# Editing an antibody Fv against a DUF1840 domain-containing protein

The Fv covers a patch of a DUF1840 domain-containing protein from Legionellales that comprises a strand near the N-terminus, its flanking loops and one side of a helix. Structures and effects on binding are all computed, not measured, and each verdict rests on a prediction model's assessment of the interface.

Target: MITFSSDAYENISYFSDVAKSLLSLMGHSGTVPGAFKAAEVPHALSSLQQGLGQDKNKTSPYPQDNDDESEPQIGLAKRAIPLINMLQAAIKKNCDVMWS

Starting Fv: VH: QVQLVQSGAEVKKPGSSVKVSCKASGGTFSRYYYGWVRQAPGQGLEWVGSVALREGIWNYARKFQGRVTITADKSSNIAYMELTSLRFEDTAVYYCARYRRRIVKKGGGRESLFMAVWGQGTTVTVSS VL: QSALTQPPSASGSPGQSVTISCTGTYNYIGPNAFVSWYQQHAGKVPKLMIFEDSKRPSGVPDRFSGSKSGNTASLTVSGLQAEDEADYYCSSTESGTTITVFGGGTKLTVL

Modelled complex:
């Protein structure tokens, strides 16, 4: 379990593999604990949103693409919603985002 | 037919911990979302934290500063809320609730969540 | 401090209508959010009365109605009866999350 926190938002916990996938999309190595300083958060958010969009645009060539589209990577965009909201709130309030 | 049955009342000392259980009747425990709401004597309802079990996402009220942990035992259909470093102000009735989740087709499939089923409540008293 | 603001009390005589307001920020009340209302009689567990701003669960009388405009949600109880005397809470869950907030509650008195 990895918990994201910010003075701007309620805490969010994920399974470690999900959190590390999200950190990777934000351009972070996924080391725990860690932080984005307030000045870094806009770029992290932009990277996350771009990474989630690129993953959805790439379709598997396998005949079960609809089933694969419901796999964890497609579900990753939905799982990311609370973290995206935290990052947006942190930008507005100029707060750091941390995880542990 | 879903019922949420909570563990019995607890009296705890400051600085200790409490773990409240919430047993869900009915078959598909791990596909539902569960929330914990407390109510101090004479006060209103206060959200403590929630879990989307299927998605593996926990949300916690920031005011508890990491003192709350929500867990679930899928084999027994029991959700748990543990509150640590108890203070006198944590004296309350603690409710578990199960969300109903609906996808609202108009407007791009927005998600609607509301607490449709409530447990009977567990009184936690923090006293020296 | 509650993220949703309700009046602390409301009152009406039997047969009259009473409206309870709930105001909040965009992410809890705005056009992409859904508001629920809960009734709680003294010493009892909360009961869902309204979901998705204006929908009633099965078994809730149609004299309970909900509406939402701008950053304000409203619960209206028409044909007020003595059994309607209770505390009423508005609530919202942030879209795409399980983050849930409650209003401070309104004590409805039937005169």

Numbering is sequential along each chain. Binder residues carry VH or VL, and unprefixed residues belong to the target.

At the start, VH W58 and VH Y60 pair with the target strand through backbone hydrogen bonds to S13 and N11. CDR-L3 meets Y9, E10, P82 and N85, while VH E111 forms a salt bridge with K78.

## VH I57L, VL T97I and VL I99V

VH I57 in CDR-H2 rests against Y14 and R79. In CDR-L3, VL T97 contacts P82, and VL I99 contacts Y9 and E10. The predicted effect of the three edits is strongly negative, and the starting Fv remains the working design. No reliable pose emerges. All the replacements are hydrophobic, so shape may matter more here than hydrophobicity alone.

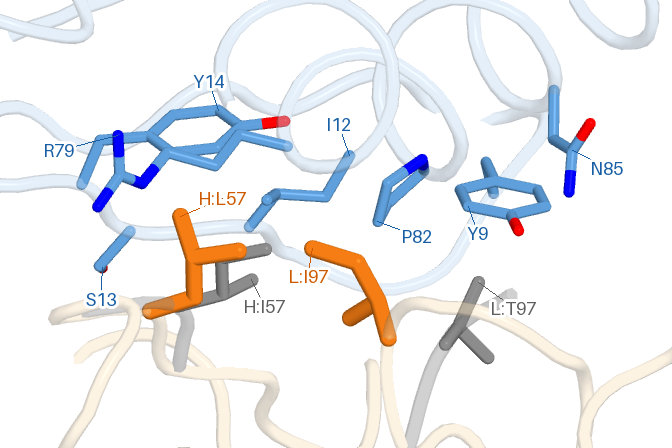
VH I57L and VL T97I are overlaid on the earlier pose near Y14, R79 and P82, with old side chains gray, new ones orange and target residues blue. Dashes in these pictures mark polar contacts in a single prediction; the text goes by what most predictions agree on, which may be fewer bonds.

## VH E55R, VH I57F and VL E94V

The backbone of VH E55 hydrogen-bonds to R79, VH I57 lies against Y14 and R79, and VL E94 hydrogen-bonds to Y9 and N85. This candidate has a large negative predicted effect and is dropped. Its placement is uncertain. Arginine near the basic K78 and R79, a bulky ring and lost hydrogen bonds are all plausible causes.

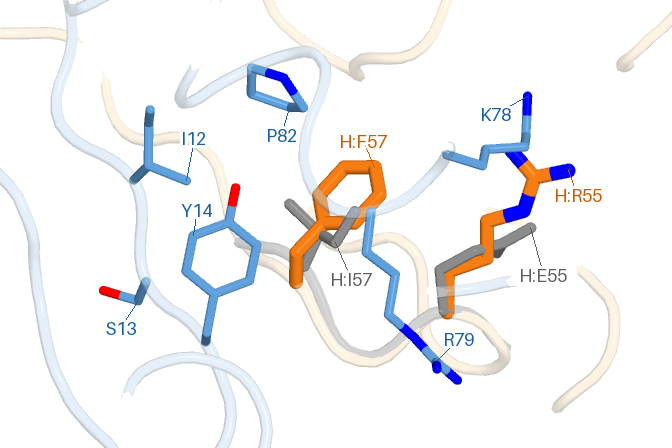
VH E55R and VH I57F are overlaid on the earlier pose beside Y14, K78 and R79.

## VH I57V and VL E94D

Each edit removes one carbon, from VH I57 against Y14 and R79 and from VL E94 against Y9 and N85. The predicted effect is sharply negative, so neither is kept. The Fv cannot be placed with confidence, perhaps because one or both side chains now fall short of their partners.

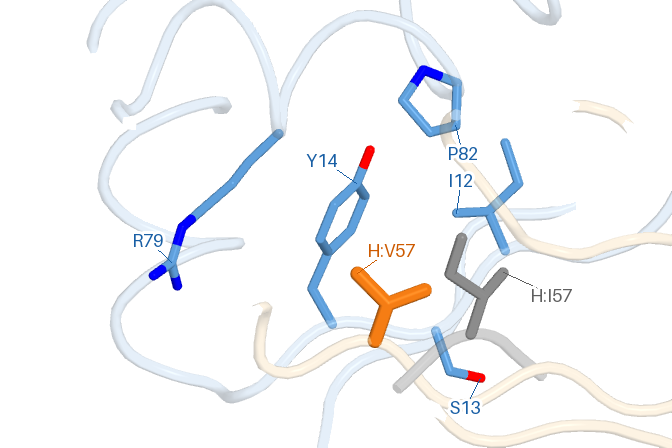
VH I57V is shown with Y14, R79 and P82.

## VH G56I and VL I99H

VH G56 only grazes S13, Y14 and F15, whereas VL I99 sits against Y9 and E10. The pair is rejected with a strongly negative predicted effect. No dependable pose results. Branched isoleucine may strain CDR-H2, or the polar histidine ring may fit poorly against Y9.

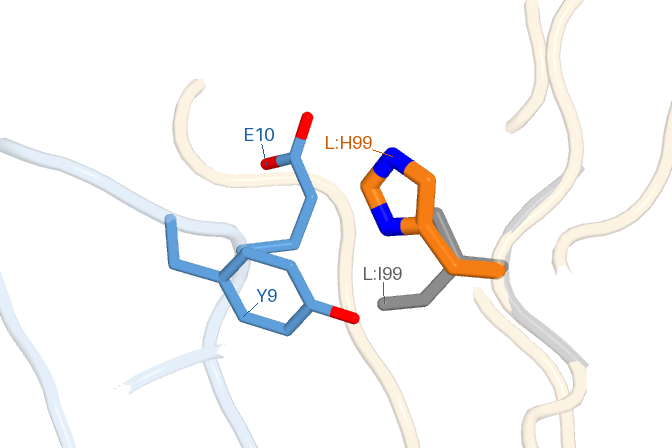
VL I99H is overlaid on the earlier pose next to Y9 and E10.

## VL E94S, VL G96A and VL I99K

Within CDR-L3, VL E94 bonds to Y9 and N85, VL G96 brushes I81 and P82, and VL I99 contacts Y9 and E10. The predicted effect is negative by a wide margin, and the working design stands. The binding mode is unresolved, possibly because two contacts with Y9 change together.

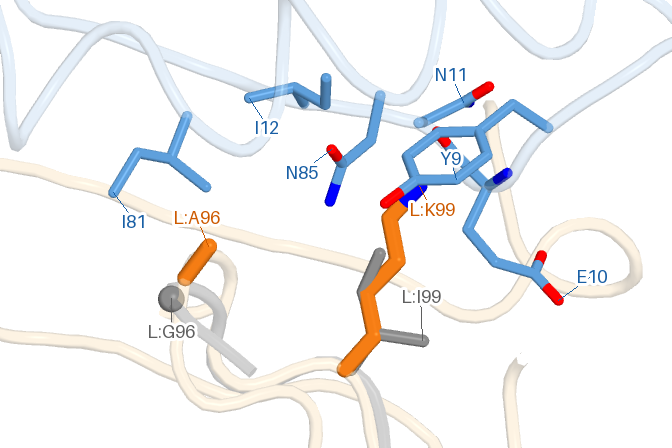
VL I99K and VL G96A are overlaid on the earlier pose near Y9, E10 and I81.

## VH Y32H and VH Y33D

Neither of these CDR-H1 tyrosines holds a steady contact with the target. Replacing them has a positive predicted effect, and this candidate becomes the working design. The new residues make no steady contact either, so direct contacts do not explain the gain.

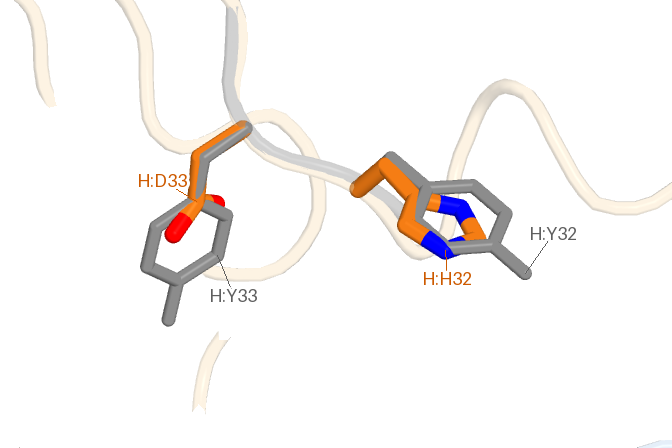
VH Y32H and VH Y33D are shown with the old binder overlaid on the new pose and no target residue near enough to draw.

## VH W58N, VH N59Q and VH E111T

VH W58 lies across M1, S13 and F15. VH N59 lightly touches N11, I12 and P82, and VH E111 in CDR-H3 pairs with K78. A large negative predicted effect rules the candidate out. It has no trustworthy pose, which may reflect the loss of a broad aromatic surface, a salt bridge or both.

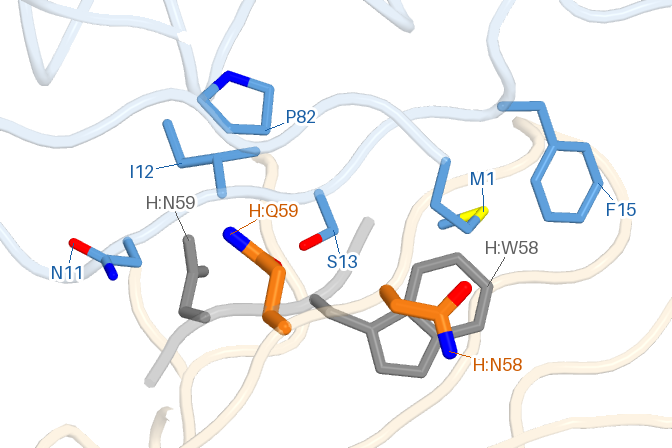
VH W58N and VH N59Q appear with M1, N11, S13 and F15.

## VH E55Y and VL T98S

In the working design, VH E55 hydrogen-bonds to target Y62, contacts I74 and bonds through its backbone to R79. VL T98 has no steady partner. The predicted effect is strongly negative, and both edits are discarded. The new tyrosine lies against I74 and K78 but loses the hydrogen bonds, while VL S98 makes no steady contact. Losing those bonds and an acid near the basic helix is a likely cause.

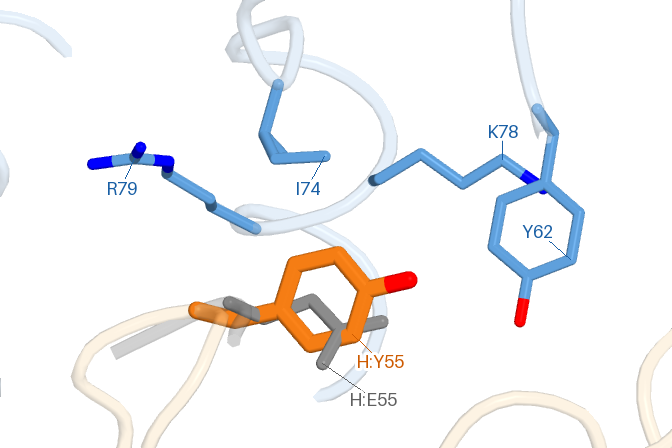
VH E55Y is shown among target Y62, I74, K78 and R79.

## VH R31S and VH W58N

VH R31 in CDR-H1 skims D65, N66 and D68, while VH W58 covers M1, S13 and F15. This pair is dropped after a heavily negative predicted effect. Both candidates carrying VH W58N lack a reliable pose, which suggests that the tryptophan matters, although neither isolates it.

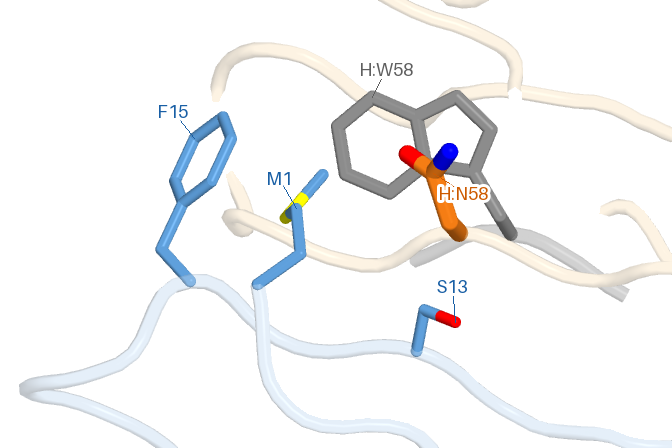
VH W58N appears beside M1, S13 and F15.

## VH R54L and VL E94M

VH R54 in CDR-H2 leans on P72, and VL E94 bonds to Y9 and N85. The predicted effect is large and negative, leaving the working design unchanged. No convincing pose is found. Both edits trade charge for hydrophobicity, and methionine is unlikely to reproduce the glutamate's hydrogen bonds.

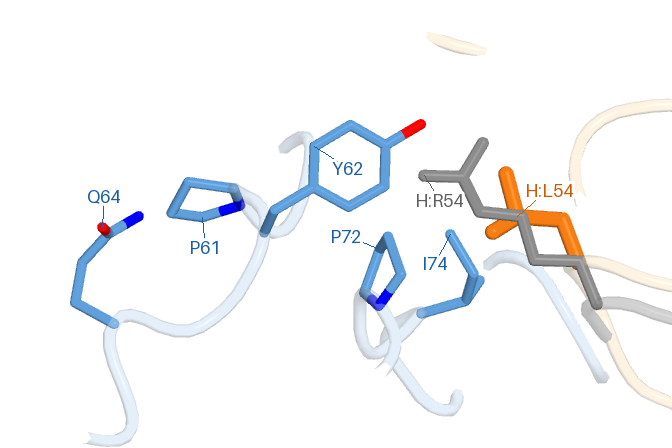
VH R54L is shown near target Y62, P72 and I74.

## VH G56E and VL S95P

Both original residues make only glancing contacts, VH G56 with S13, Y14 and F15, and VL S95 with I81 and N85. The predicted effect is positive, and both edits enter the working design. VH E56 now rests on F15, while VL P95 stays peripheral. VH E55 also gains contact with K78, and VH N59 hydrogen-bonds to the N11 backbone. A better-seated CDR-H2 may explain the gain, though proline could also help by stiffening CDR-L3.

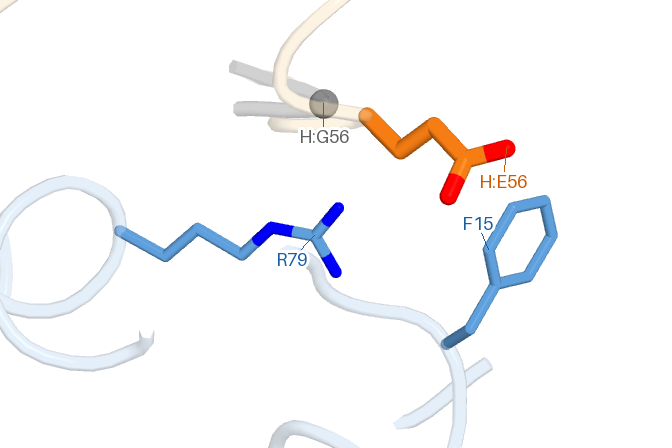
VH G56E appears with F15 and R79.

## VH E55D, VH R101P and VH I103T

VH E55 contacts I74 and K78. In CDR-H3, VH R101 puts a like charge near K78, and VH I103 grazes Q64. The predicted effect is roughly neutral, and the edits are not adopted. VH D55 forms a salt bridge with K78 and a backbone hydrogen bond to R79, while neither new CDR-H3 residue holds a target contact. The improved charge pairing may be offset by a cost elsewhere, such as proline reshaping the loop.

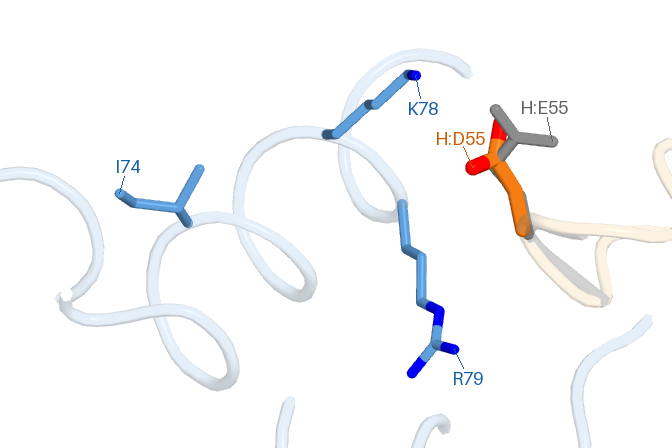
VH E55D is shown with I74, K78 and R79.

## VH E56D and VL E94R

VH E56 rests on F15, and VL E94 bonds to Y9 and N85. The predicted effect proves strongly negative, so both glutamates stay. The candidate's pose is uncertain. Aspartate may be too short to reach F15, and arginine reverses the charge and adds bulk beside Y9.

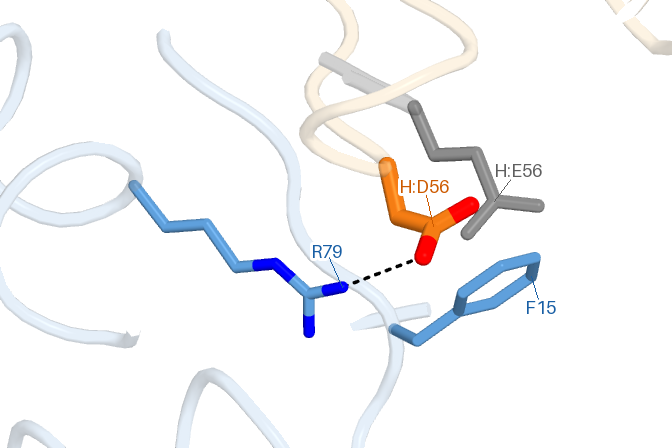
VH E56D appears next to F15 and R79.

## VH E55D, VH N59T and VL P95D

VH E55 contacts I74 and K78, VH N59 bonds to the N11 backbone, and VL P95 brushes I81 and N85. With a positive predicted effect, all three edits are carried forward. VH D55 makes a salt bridge with K78 and a backbone hydrogen bond to R79, and VH R54 gains contact with I74. VH T59 loses the bond to N11, and VL D95 remains marginal. The salt bridge may contribute, but it also forms in the neutral candidate, so the accompanying edits probably matter.

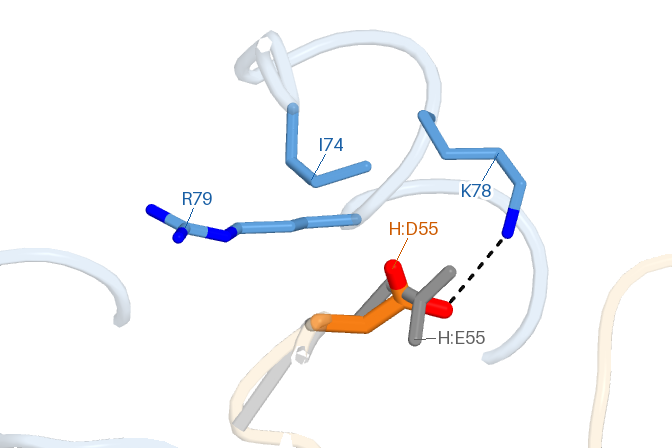
VH E55D is drawn beside I74, K78 and R79.

## VH R54S and VL T97M

VH R54 lies against I74, and VL T97 against P82. The predicted effect is strongly negative, and the candidate is set aside. The pose shifts, with VH S54 only grazing R79 and VL M97 still on P82. Lost packing against I74 or the longer methionine could drive the movement.

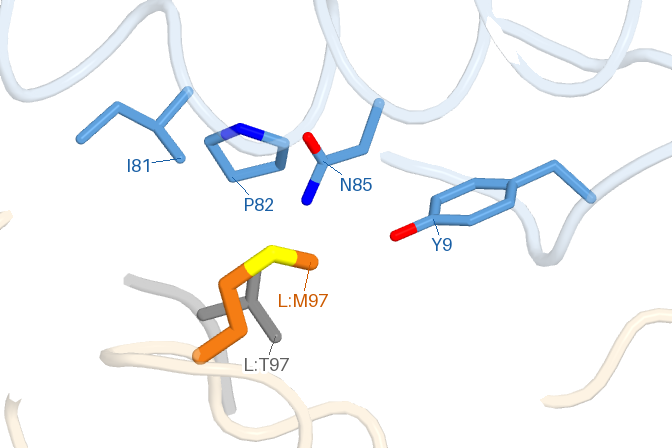
VL T97M is shown with Y9, I81, P82 and N85.

## The resulting design and what the target favors

The best design carries VH Y32H, VH Y33D, VH E55D, VH G56E, VH N59T and VL S95D. Relative to the start, the predicted effect is strongly positive, and the interface is modelled with confidence.

Final Fv: VH: QVQLVQSGAEVKKPGSSVKVSCKASGGTFSRHDYGWVRQAPGQGLEWVGSVALRDEIWTYARKFQGRVTITADKSSNIAYMELTSLRFEDTAVYYCARYRRRIVKKGGGRESLFMAVWGQGTTVTVSS VL: QSALTQPPSASGSPGQSVTISCTGTYNYIGPNAFVSWYQQHAGKVPKLMIFEDSKRPSGVPDRFSGSKSGNTASLTVSGLQAEDEADYYCSSTEDGTTITVFGGGTKLTVL

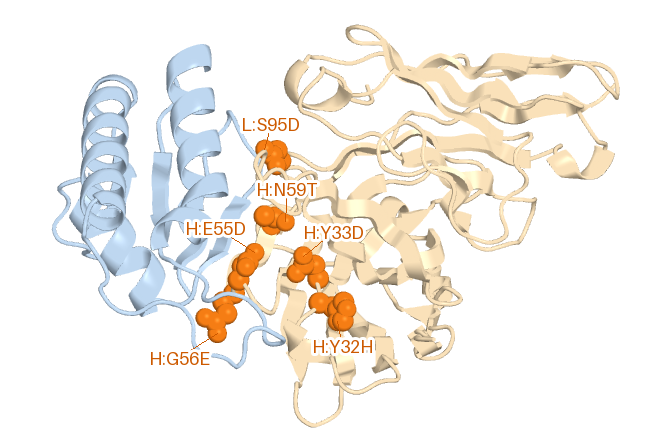
The final complex shows the target in pale blue, the binder in pale orange and side chains that differ from the start as orange spheres.

The predictions favor a binder that pairs with the target strand through the backbones of VH W58 and VH Y60 and surrounds that pairing with close packing. This means a large aromatic at VH 58 over M1, S13 and F15, isoleucine at VH 57 against Y14, R79 and P82, and the long arginine at VH 54 against I74.

Acidic side chains appear to suit the basic part of the helix: VH D55 and VH E111 pair with K78, and VH E56 pairs with R79 while resting on F15. In CDR-L3, the favored set is glutamate at VL 94 and isoleucine at VL 99 around Y9, with threonine at VL 97 on P82. Framework residues VH W47 and VH R62 add contacts with E10.

The predictions argue against replacing VH R54, VH I57, VH W58, VL E94, VL T97 or VL I99, and against arginine or tyrosine at VH 55. Gains come instead from candidates that edit VH 55 or positions with little or no initial contact. Every candidate combines edits, so each single-position preference remains an inference.